Fitting a nanobody to a BlaI/MecI/CopY family regulator

A helical surface that mixes acids, bases and small polar groups with a few hydrophobic side chains poses a matching problem: a binder must replace the water it displaces without crowding like charges together. Here that surface belongs to a BlaI/MecI/CopY family transcriptional regulator from Planosporangium. None of these binders has been made or assayed, and all structures and binding effects are predictions.

Target sequence: MLDQASPTKADLERDVISMLASGDQPMTLEQVRERLGRTVMATTVMAVLNRLLEQGLARCEWVGRSCLYTAAPDRAELAAGRIRAVLDAGGDRRAVLTRFVAMLPPDAERVLIDLLRQGHPELADGR

Starting nanobody: EVQLVESGGGVVQPGGSLRLSCVASRIISGIKLMAWYRQTPGNQRDWLATILSSGSTGYADSVKGRFTVSRDNAKNTVYLQMNSLRPEDTALYYCRDEKTGYWGQGTLVTVSS

Backbone model:
Amino acid sequence: MLDQASPTKADLERDVISMLASGDQPMTLEQVRERLGRTVMATTVMAVLNRLLEQGLARCEWVGRSCLYTAAPDRAELAAGRIRAVLDAGGDRRAVLTRFVAMLPPDAERVLIDLLRQGHPELADGR
Amino acid sequence: EVQLVESGGGVVQPGGSLRLSCVASRIISGIKLMAWYRQTPGNQRDWLATILSSGSTGYADSVKGRFTVSRDNAKNTVYLQMNSLRPEDTALYYCRDEKTGYWGQGTLVTVSS
Repeated sequence: MLDQASPTKADLERDVISMLASGDQPMTLEQVRERLGRTVMATTVMAVLNRLLEQGLARCEWVGRSCLYTAAPDRAELAAGRIRAVLDAGGDRRAVLTRFVAMLPPDAERVLIDLLRQGHPELADGR
Repeated sequence: EVQLVESGGGVVQPGGSLRLSCVASRIISGIKLMAWYRQTPGNQRDWLATILSSGSTGYADSVKGRFTVSRDNAKNTVYLQMNSLRPEDTALYYCRDEKTGYWGQGTLVTVSS
């Protein structure tokens, strides 16, 4: 009942983009609203989604009269850029990368290994 | 190292109740945007419930009114209270940190007479 702060539009935007980015499938406005809860007005959800579209953080593909929302591909590029900036900030890059790799869950670790091998065929040891 | 550990699964009669817990064992800027999913063999994981950063909650129609998600920030724990359980609720239940995309290992719930 008692909240320290009511959700701001910015809070909802962060939650919505996280949901779109982590989801495997596109969502309609109604599906987004369902996950946010019925107390969030449909007009609020629409405003949040429109702002994400304007910022280039989400995409909308029309299927009939419904828009299917996804996280924009540029979100991954933006996140990758932030990772690079952290590595370039003058800290101990080797130590940071060592700890980052140790934190990876198994599925992410496998993806990373596969990606590195794609960029460096000599590392693949397929022969 | 981020770990989400679900617990509280078990075998229960139809109409019974269970409470699942999901504990975060590392600091993830607090447990802010968390969700519960379930999976039956051969199927995709189905979304059940979300608790937002604000504390507001959303539910899939299949569980609305029967399941309740809650959060205890002091314990870094998210709960799923499951009431009026049915045989079709039998599944492996997962929590997920929606900000990071990390999954727990799952806890099995079996509802059978």

Numbering is sequential along each chain, with no antibody scheme, and mutations are always in the binder. Each variant is built on and compared with the working design, the best so far. Initially this is the starting nanobody, which has no reliable modelled placement on the target.

1. What does S56I do in CDR2, where Ser56 has no assignable contacts? The variant is inferior by the score. It trades a hydroxyl for a branched hydrocarbon but remains unplaced, so contacts cannot explain the result.

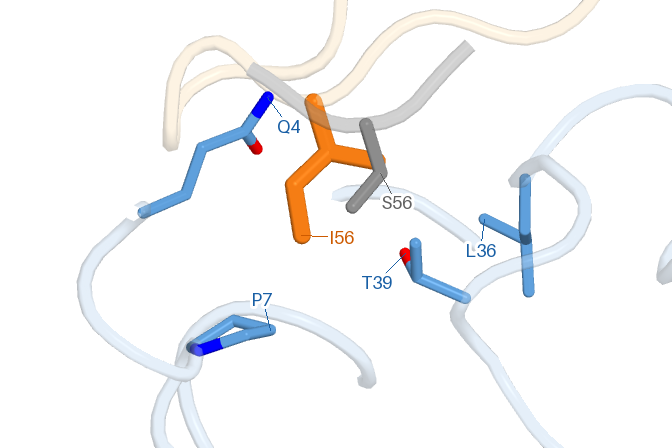
S56I near target Pro7, Leu36 and Thr39, with the old side chain gray, the new one orange and target residues blue. Only one of the repeated predictions is pictured each time, with dashes for its possible hydrogen bonds; some don't hold up in repeat predictions, and the text doesn't count them.

2. How does Y102N fare, replacing a CDR3 ring of unknown partners with a small amide? By the score it is inferior. No dependable pose emerges to suggest why.

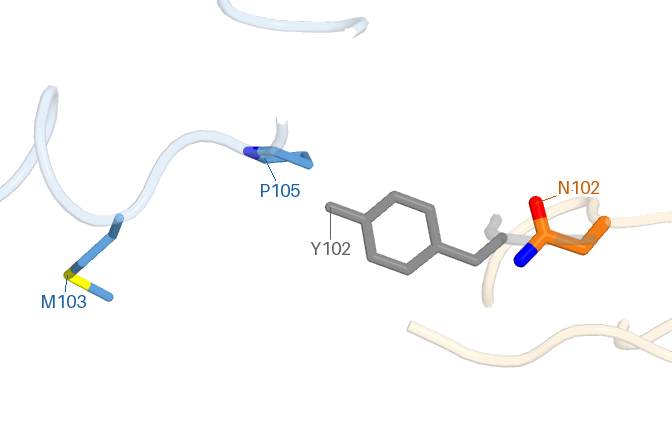
Y102N with target Met103 and Pro105.

3. What follows from S53K, S54E and Y59H, at three CDR2 positions without established contacts? The score rates the trio inferior. Docking stays uncertain, and their separate effects are unknown.

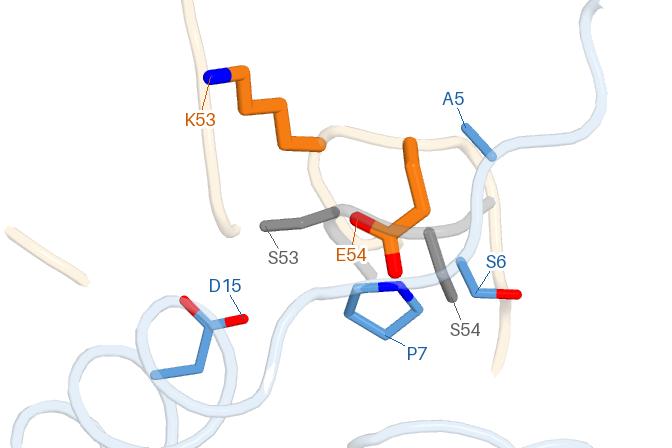
S53K and S54E with target Ala5, Ser6, Pro7 and Asp15.

4. Does it matter if E98D shortens a CDR3 acid that has no known partner? This variant is inferior too. The charge is conserved, and no trustworthy pose accounts for the difference.

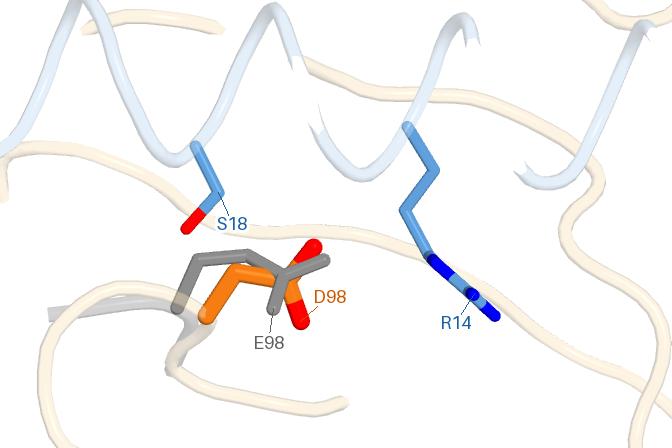
E98D with target Arg14 and Ser18, the old binder overlaid on the new pose.

5. What about K32R in CDR1 with R96K and K99A in CDR3, changing three bases that have no defined contacts? The combination is superior by the score and becomes the working design. A credible pose appears: Arg32 forms a salt bridge with target Asp15, hydrogen-bonds to Ser18 and rests against Arg14 despite their like charges. Lys96 bonds to the backbone of target Ser22, while Ala99 grazes Ser18 and Arg82. Arginine's broad, flat donor group plausibly suits this patch, but no single mutation can claim the gain.

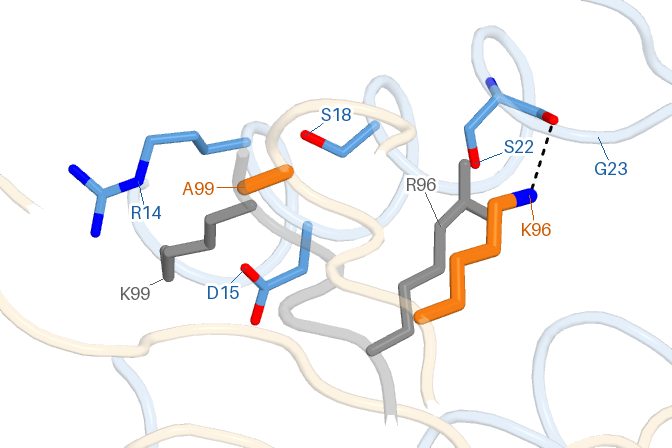
R96K and K99A with target Arg14, Asp15, Ser18, Ser22 and Gly23.

6. In CDR2, Gly58 only brushes target Glu34, Arg35 and Gly37; what does G58S change? The score finds it superior, and it is carried forward. Ser58 hydrogen-bonds to the backbone of target Arg35. Binder Ser53 also gains backbone and side-chain bonds to Asp15, while Ser56 loses its bond to the Leu36 backbone. The added hydroxyl probably helps seat the whole loop.

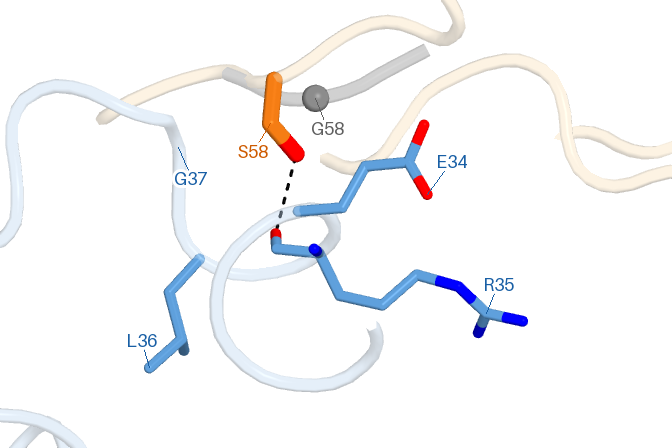
G58S with target Glu34, Arg35, Leu36 and Gly37.

7. Ser53 now holds target Asp15, Ser56 skims Ala5 and Pro7, and Ser58 holds the Arg35 backbone. What happens with S53A, S56I and S58G? The variant is far inferior by the score. Ala53 has no lasting contact, Ile56 merely brushes target Leu36 and Thr39, and Gly58 returns to its glancing contacts. Losing both polar anchors is the likely cause, though the blame cannot be divided.

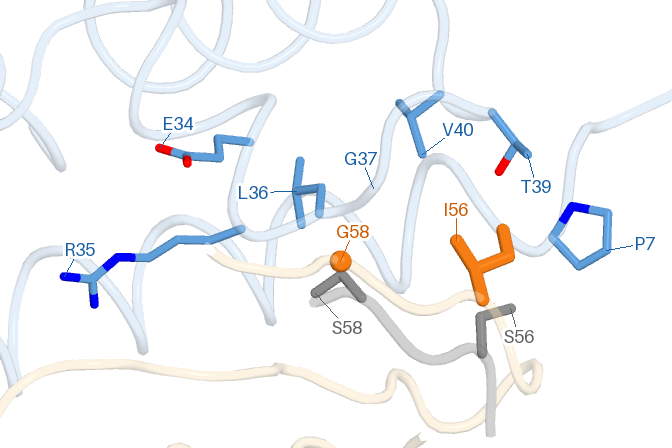
S56I and S58G with target Pro7, Glu34 to Gly37, Thr39 and Val40.

8. Ala99 in CDR3 lightly touches target Ser18; how does A99D compare? Superior by the score, it becomes the working design. Asp99 hydrogen-bonds to Ser18, suggesting that a short acceptor makes use of a hydroxyl that alanine's methyl cannot engage.

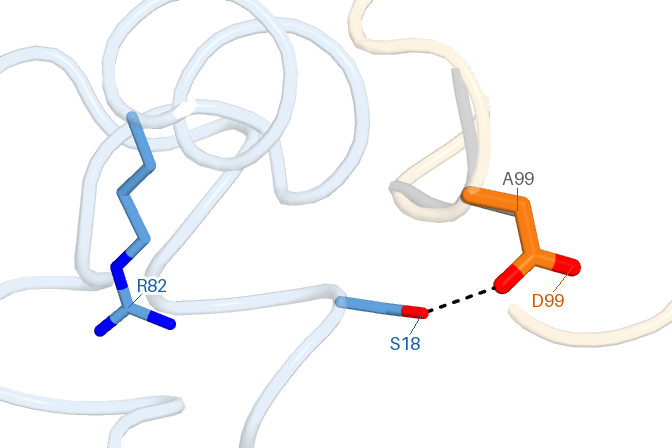
A99D with target Ser18 and Arg82.

9. What does G101D do at a CDR3 glycine that grazes target Ser22? It proves inferior. Asp101 forms salt bridges with target Arg75 and Arg82, and Ser58 packs against Arg35, but Arg32 loses its bond to Ser18 and Ser53 loses both bonds to Asp15. The new attractions may draw the binder away from more valuable ones.

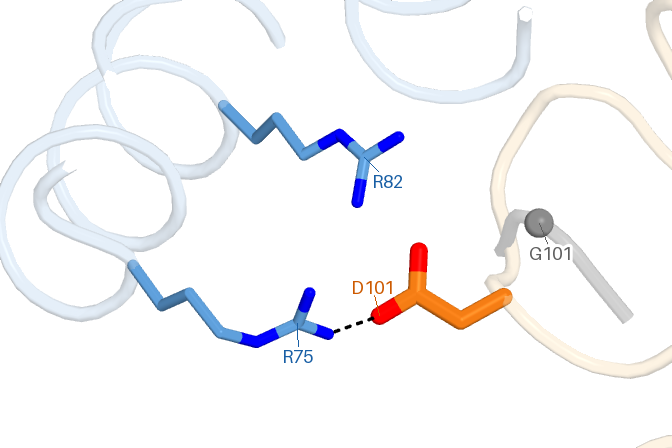
G101D with target Arg75 and Arg82, the old binder overlaid on the new pose.

10. Asp99 bonds to target Ser18; what if D99K reverses its charge? The score judges this far inferior. Lys99 scarcely reaches Ser18, and binder Arg32 loses its packing on Arg14, its salt bridge to Asp15 and its bond to Ser18. A long cation here may unsettle Arg32 in an already basic neighbourhood.

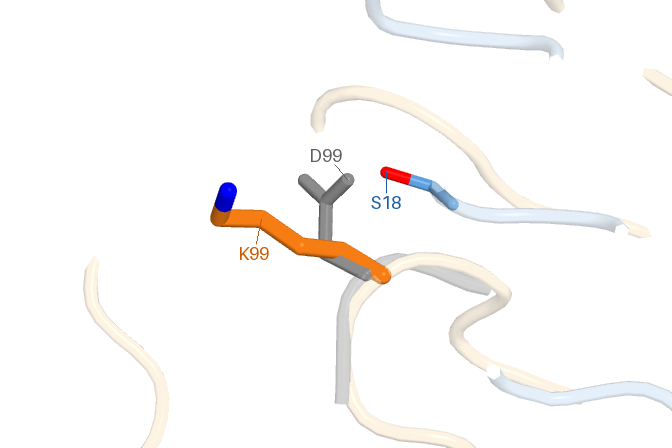
D99K with target Ser18.

11. How does L52V affect CDR2, where Leu52 packs against target Leu36? The result is inferior by the score. Val52 only skims target Asp15, Met19, Arg35 and Leu36. Ser58 gains a bond to the Glu34 backbone, and Lys96 loses one to Ser22. Valine seems too short to maintain the hydrophobic contact.

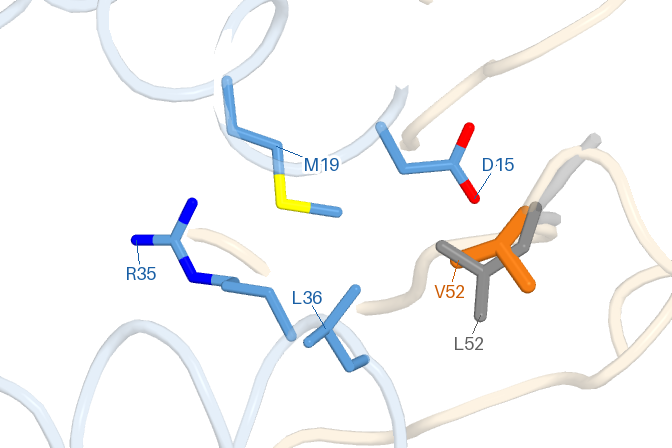
L52V with target Asp15, Met19, Arg35 and Leu36.

12. Leu33 in CDR1 lies against target Asp15 and Met19, Glu98 bonds to Ser22, and Asp99 to Ser18. What comes of L33F, E98R and D99Y? This variant is far inferior and has no reliable pose. Three larger side chains may crowd the helix, and two hydrogen-bonding acids are gone; either could be responsible.

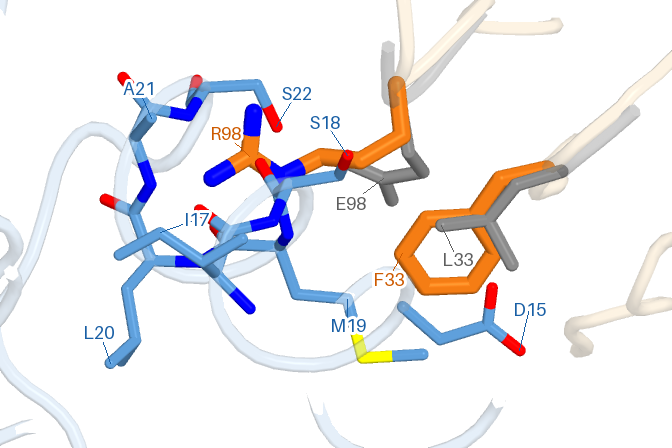
L33F and E98R with target Asp15 and Ile17 to Ser22, the variant overlaid on the earlier pose.

13. What does G101I make of Gly101's faint contact with target Ser22? By the score, an inferior design. Ile101 just touches target Ala21. Binder Gln44 and Glu98 gain packing on Gln25 and Ser22 respectively, but Ser54 leaves Pro7, Ser53 loses its backbone bond to Asp15, and Lys96 its bond to the Ser22 backbone. As with aspartate, a side chain here appears to shift the binder.

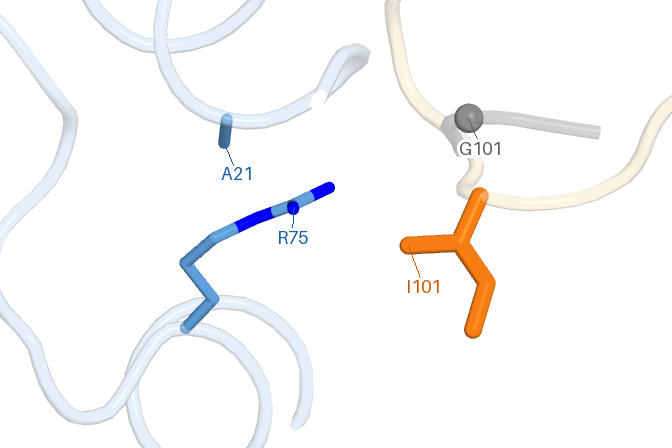
G101I with target Ala21 and Arg75, the old binder overlaid on the new pose.

14. Leu33 covers target Asp15 and Met19, Leu52 meets Leu36, and Lys96 both bonds to and packs against Ser22. How do L33N, L52I and K96E fare? They are far inferior by the score, and the pose becomes uncertain. Altered hydrophobic packing could contribute, as could replacing lysine's donor group with an acid.

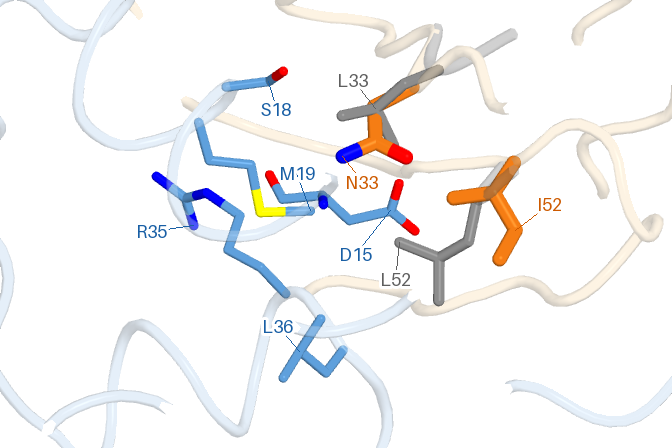
L33N and L52I with target Asp15, Ser18, Met19, Arg35 and Leu36, the variant overlaid on the earlier pose.

15. What of L33I, S58Q and E98N, at residues that engage target Asp15 and Met19, the Arg35 backbone, and Ser22 respectively? The score places the variant far below the working design, with no convincing placement. Each replacement keeps a broadly hydrophobic or polar character, so shape and reach may matter, though the culprit is unresolved.

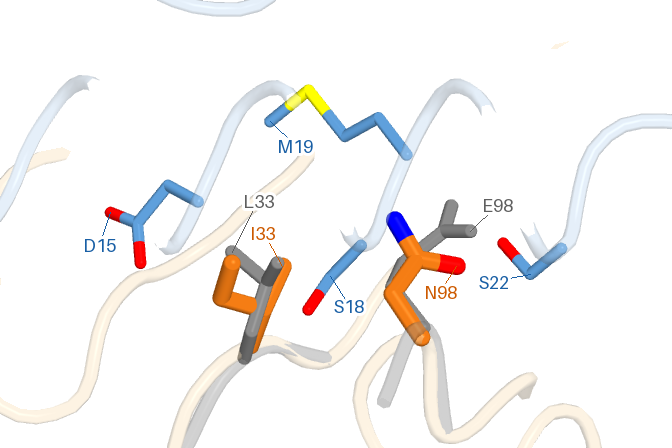
L33I and E98N with target Asp15, Ser18, Met19 and Ser22, the variant overlaid on the earlier pose.

16. What results from L33Y, S53R and S58H, given Leu33's packing on target Asp15 and Met19 and the serines' bonds to Asp15 and Arg35? The set is far inferior and cannot be placed reliably. Arginine might in principle pair with Asp15, but the combined bulk probably outweighs any such attraction.

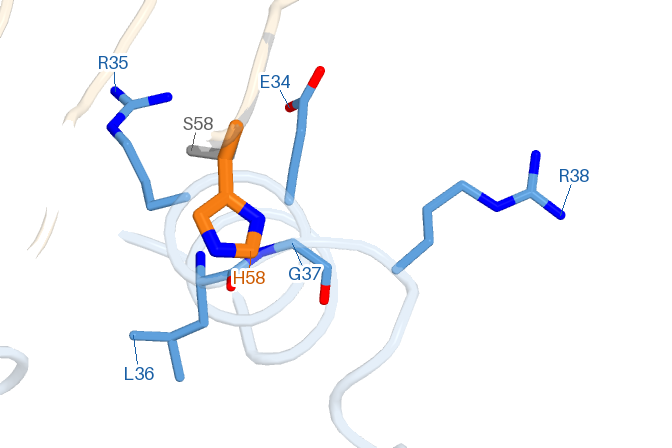
S58H with target Glu34 to Arg38, the variant overlaid on the earlier pose.

17. Ser53 bonds to target Asp15 through backbone and side chain; what does S53I do alone? It is far inferior by the score, leaving no dependable pose. Isoleucine removes the hydroxyl and presumably pushes hydrocarbon against the carboxylate.

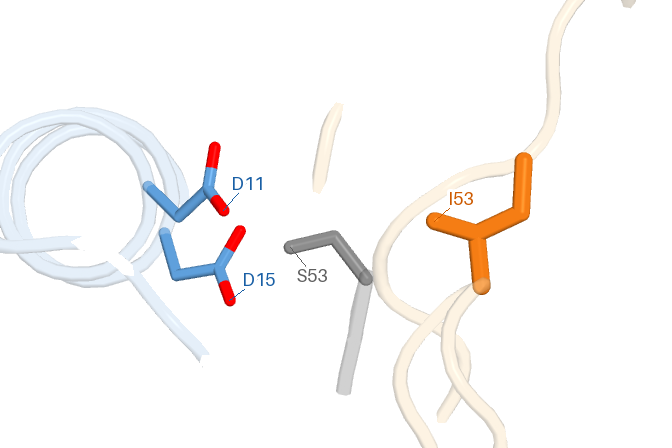
S53I with target Asp11 and Asp15, the variant overlaid on the earlier pose.

18. Does S53L, which branches farther from the backbone, behave differently in place of that Asp15-bound serine? It too is far inferior, with no secure pose. The branch point therefore seems less important than the lost hydroxyl or added bulk.

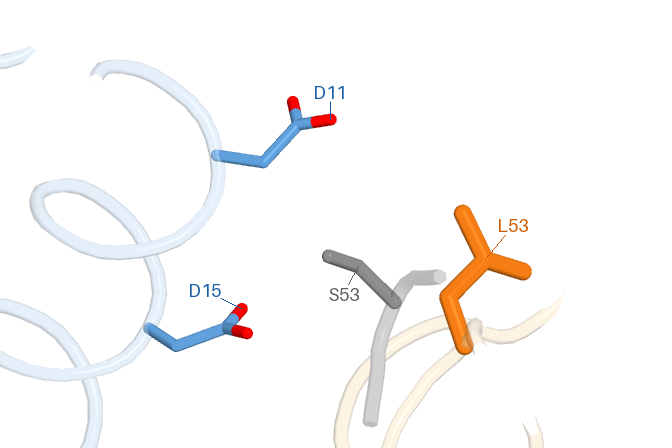
S53L with target Asp11 and Asp15.

The best design overall is variant 8, carrying K32R, G58S, R96K and K99D relative to the start. It is far superior to the starting nanobody by the score, although its predicted interface is only moderately confident.

Final sequence: EVQLVESGGGVVQPGGSLRLSCVASRIISGIRLMAWYRQTPGNQRDWLATILSSGSTSYADSVKGRFTVSRDNAKNTVYLQMNSLRPEDTALYYCKDEDTGYWGQGTLVTVSS

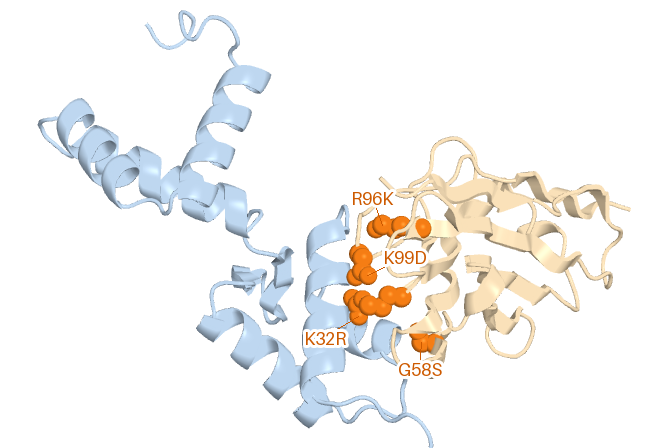
The final complex, with the target pale blue, the binder pale orange and side chains that differ from the start as orange spheres.

The predictions favor a binder that meets target Asp15, Ser18 and Ser22 with well-fitted polar groups. Arg32 and a small hydroxyl at 53 share Asp15, Arg32 and a short acid at 99 share Ser18, and Lys96 and Glu98 hold Ser22. Ser58 adds an anchor on the Arg35 backbone. Packing comes from Leu33 on target Asp15 and Met19, Leu52 on Leu36, Ser54 on Pro7, and framework Trp47 on Glu34 and Arg35. Single mutations support the choices at 52, 53, 58 and 99; those at 32, 33 and 96, and the role of Glu98 in this pose, rest on combined changes.

The predictions disfavor large hydrophobic residues at 53, valine at 52, lysine at 99, and aspartate or isoleucine in place of Gly101. Above all, they argue against new contacts, even salt bridges, that come at the expense of the bonds to target Asp15 and Ser18.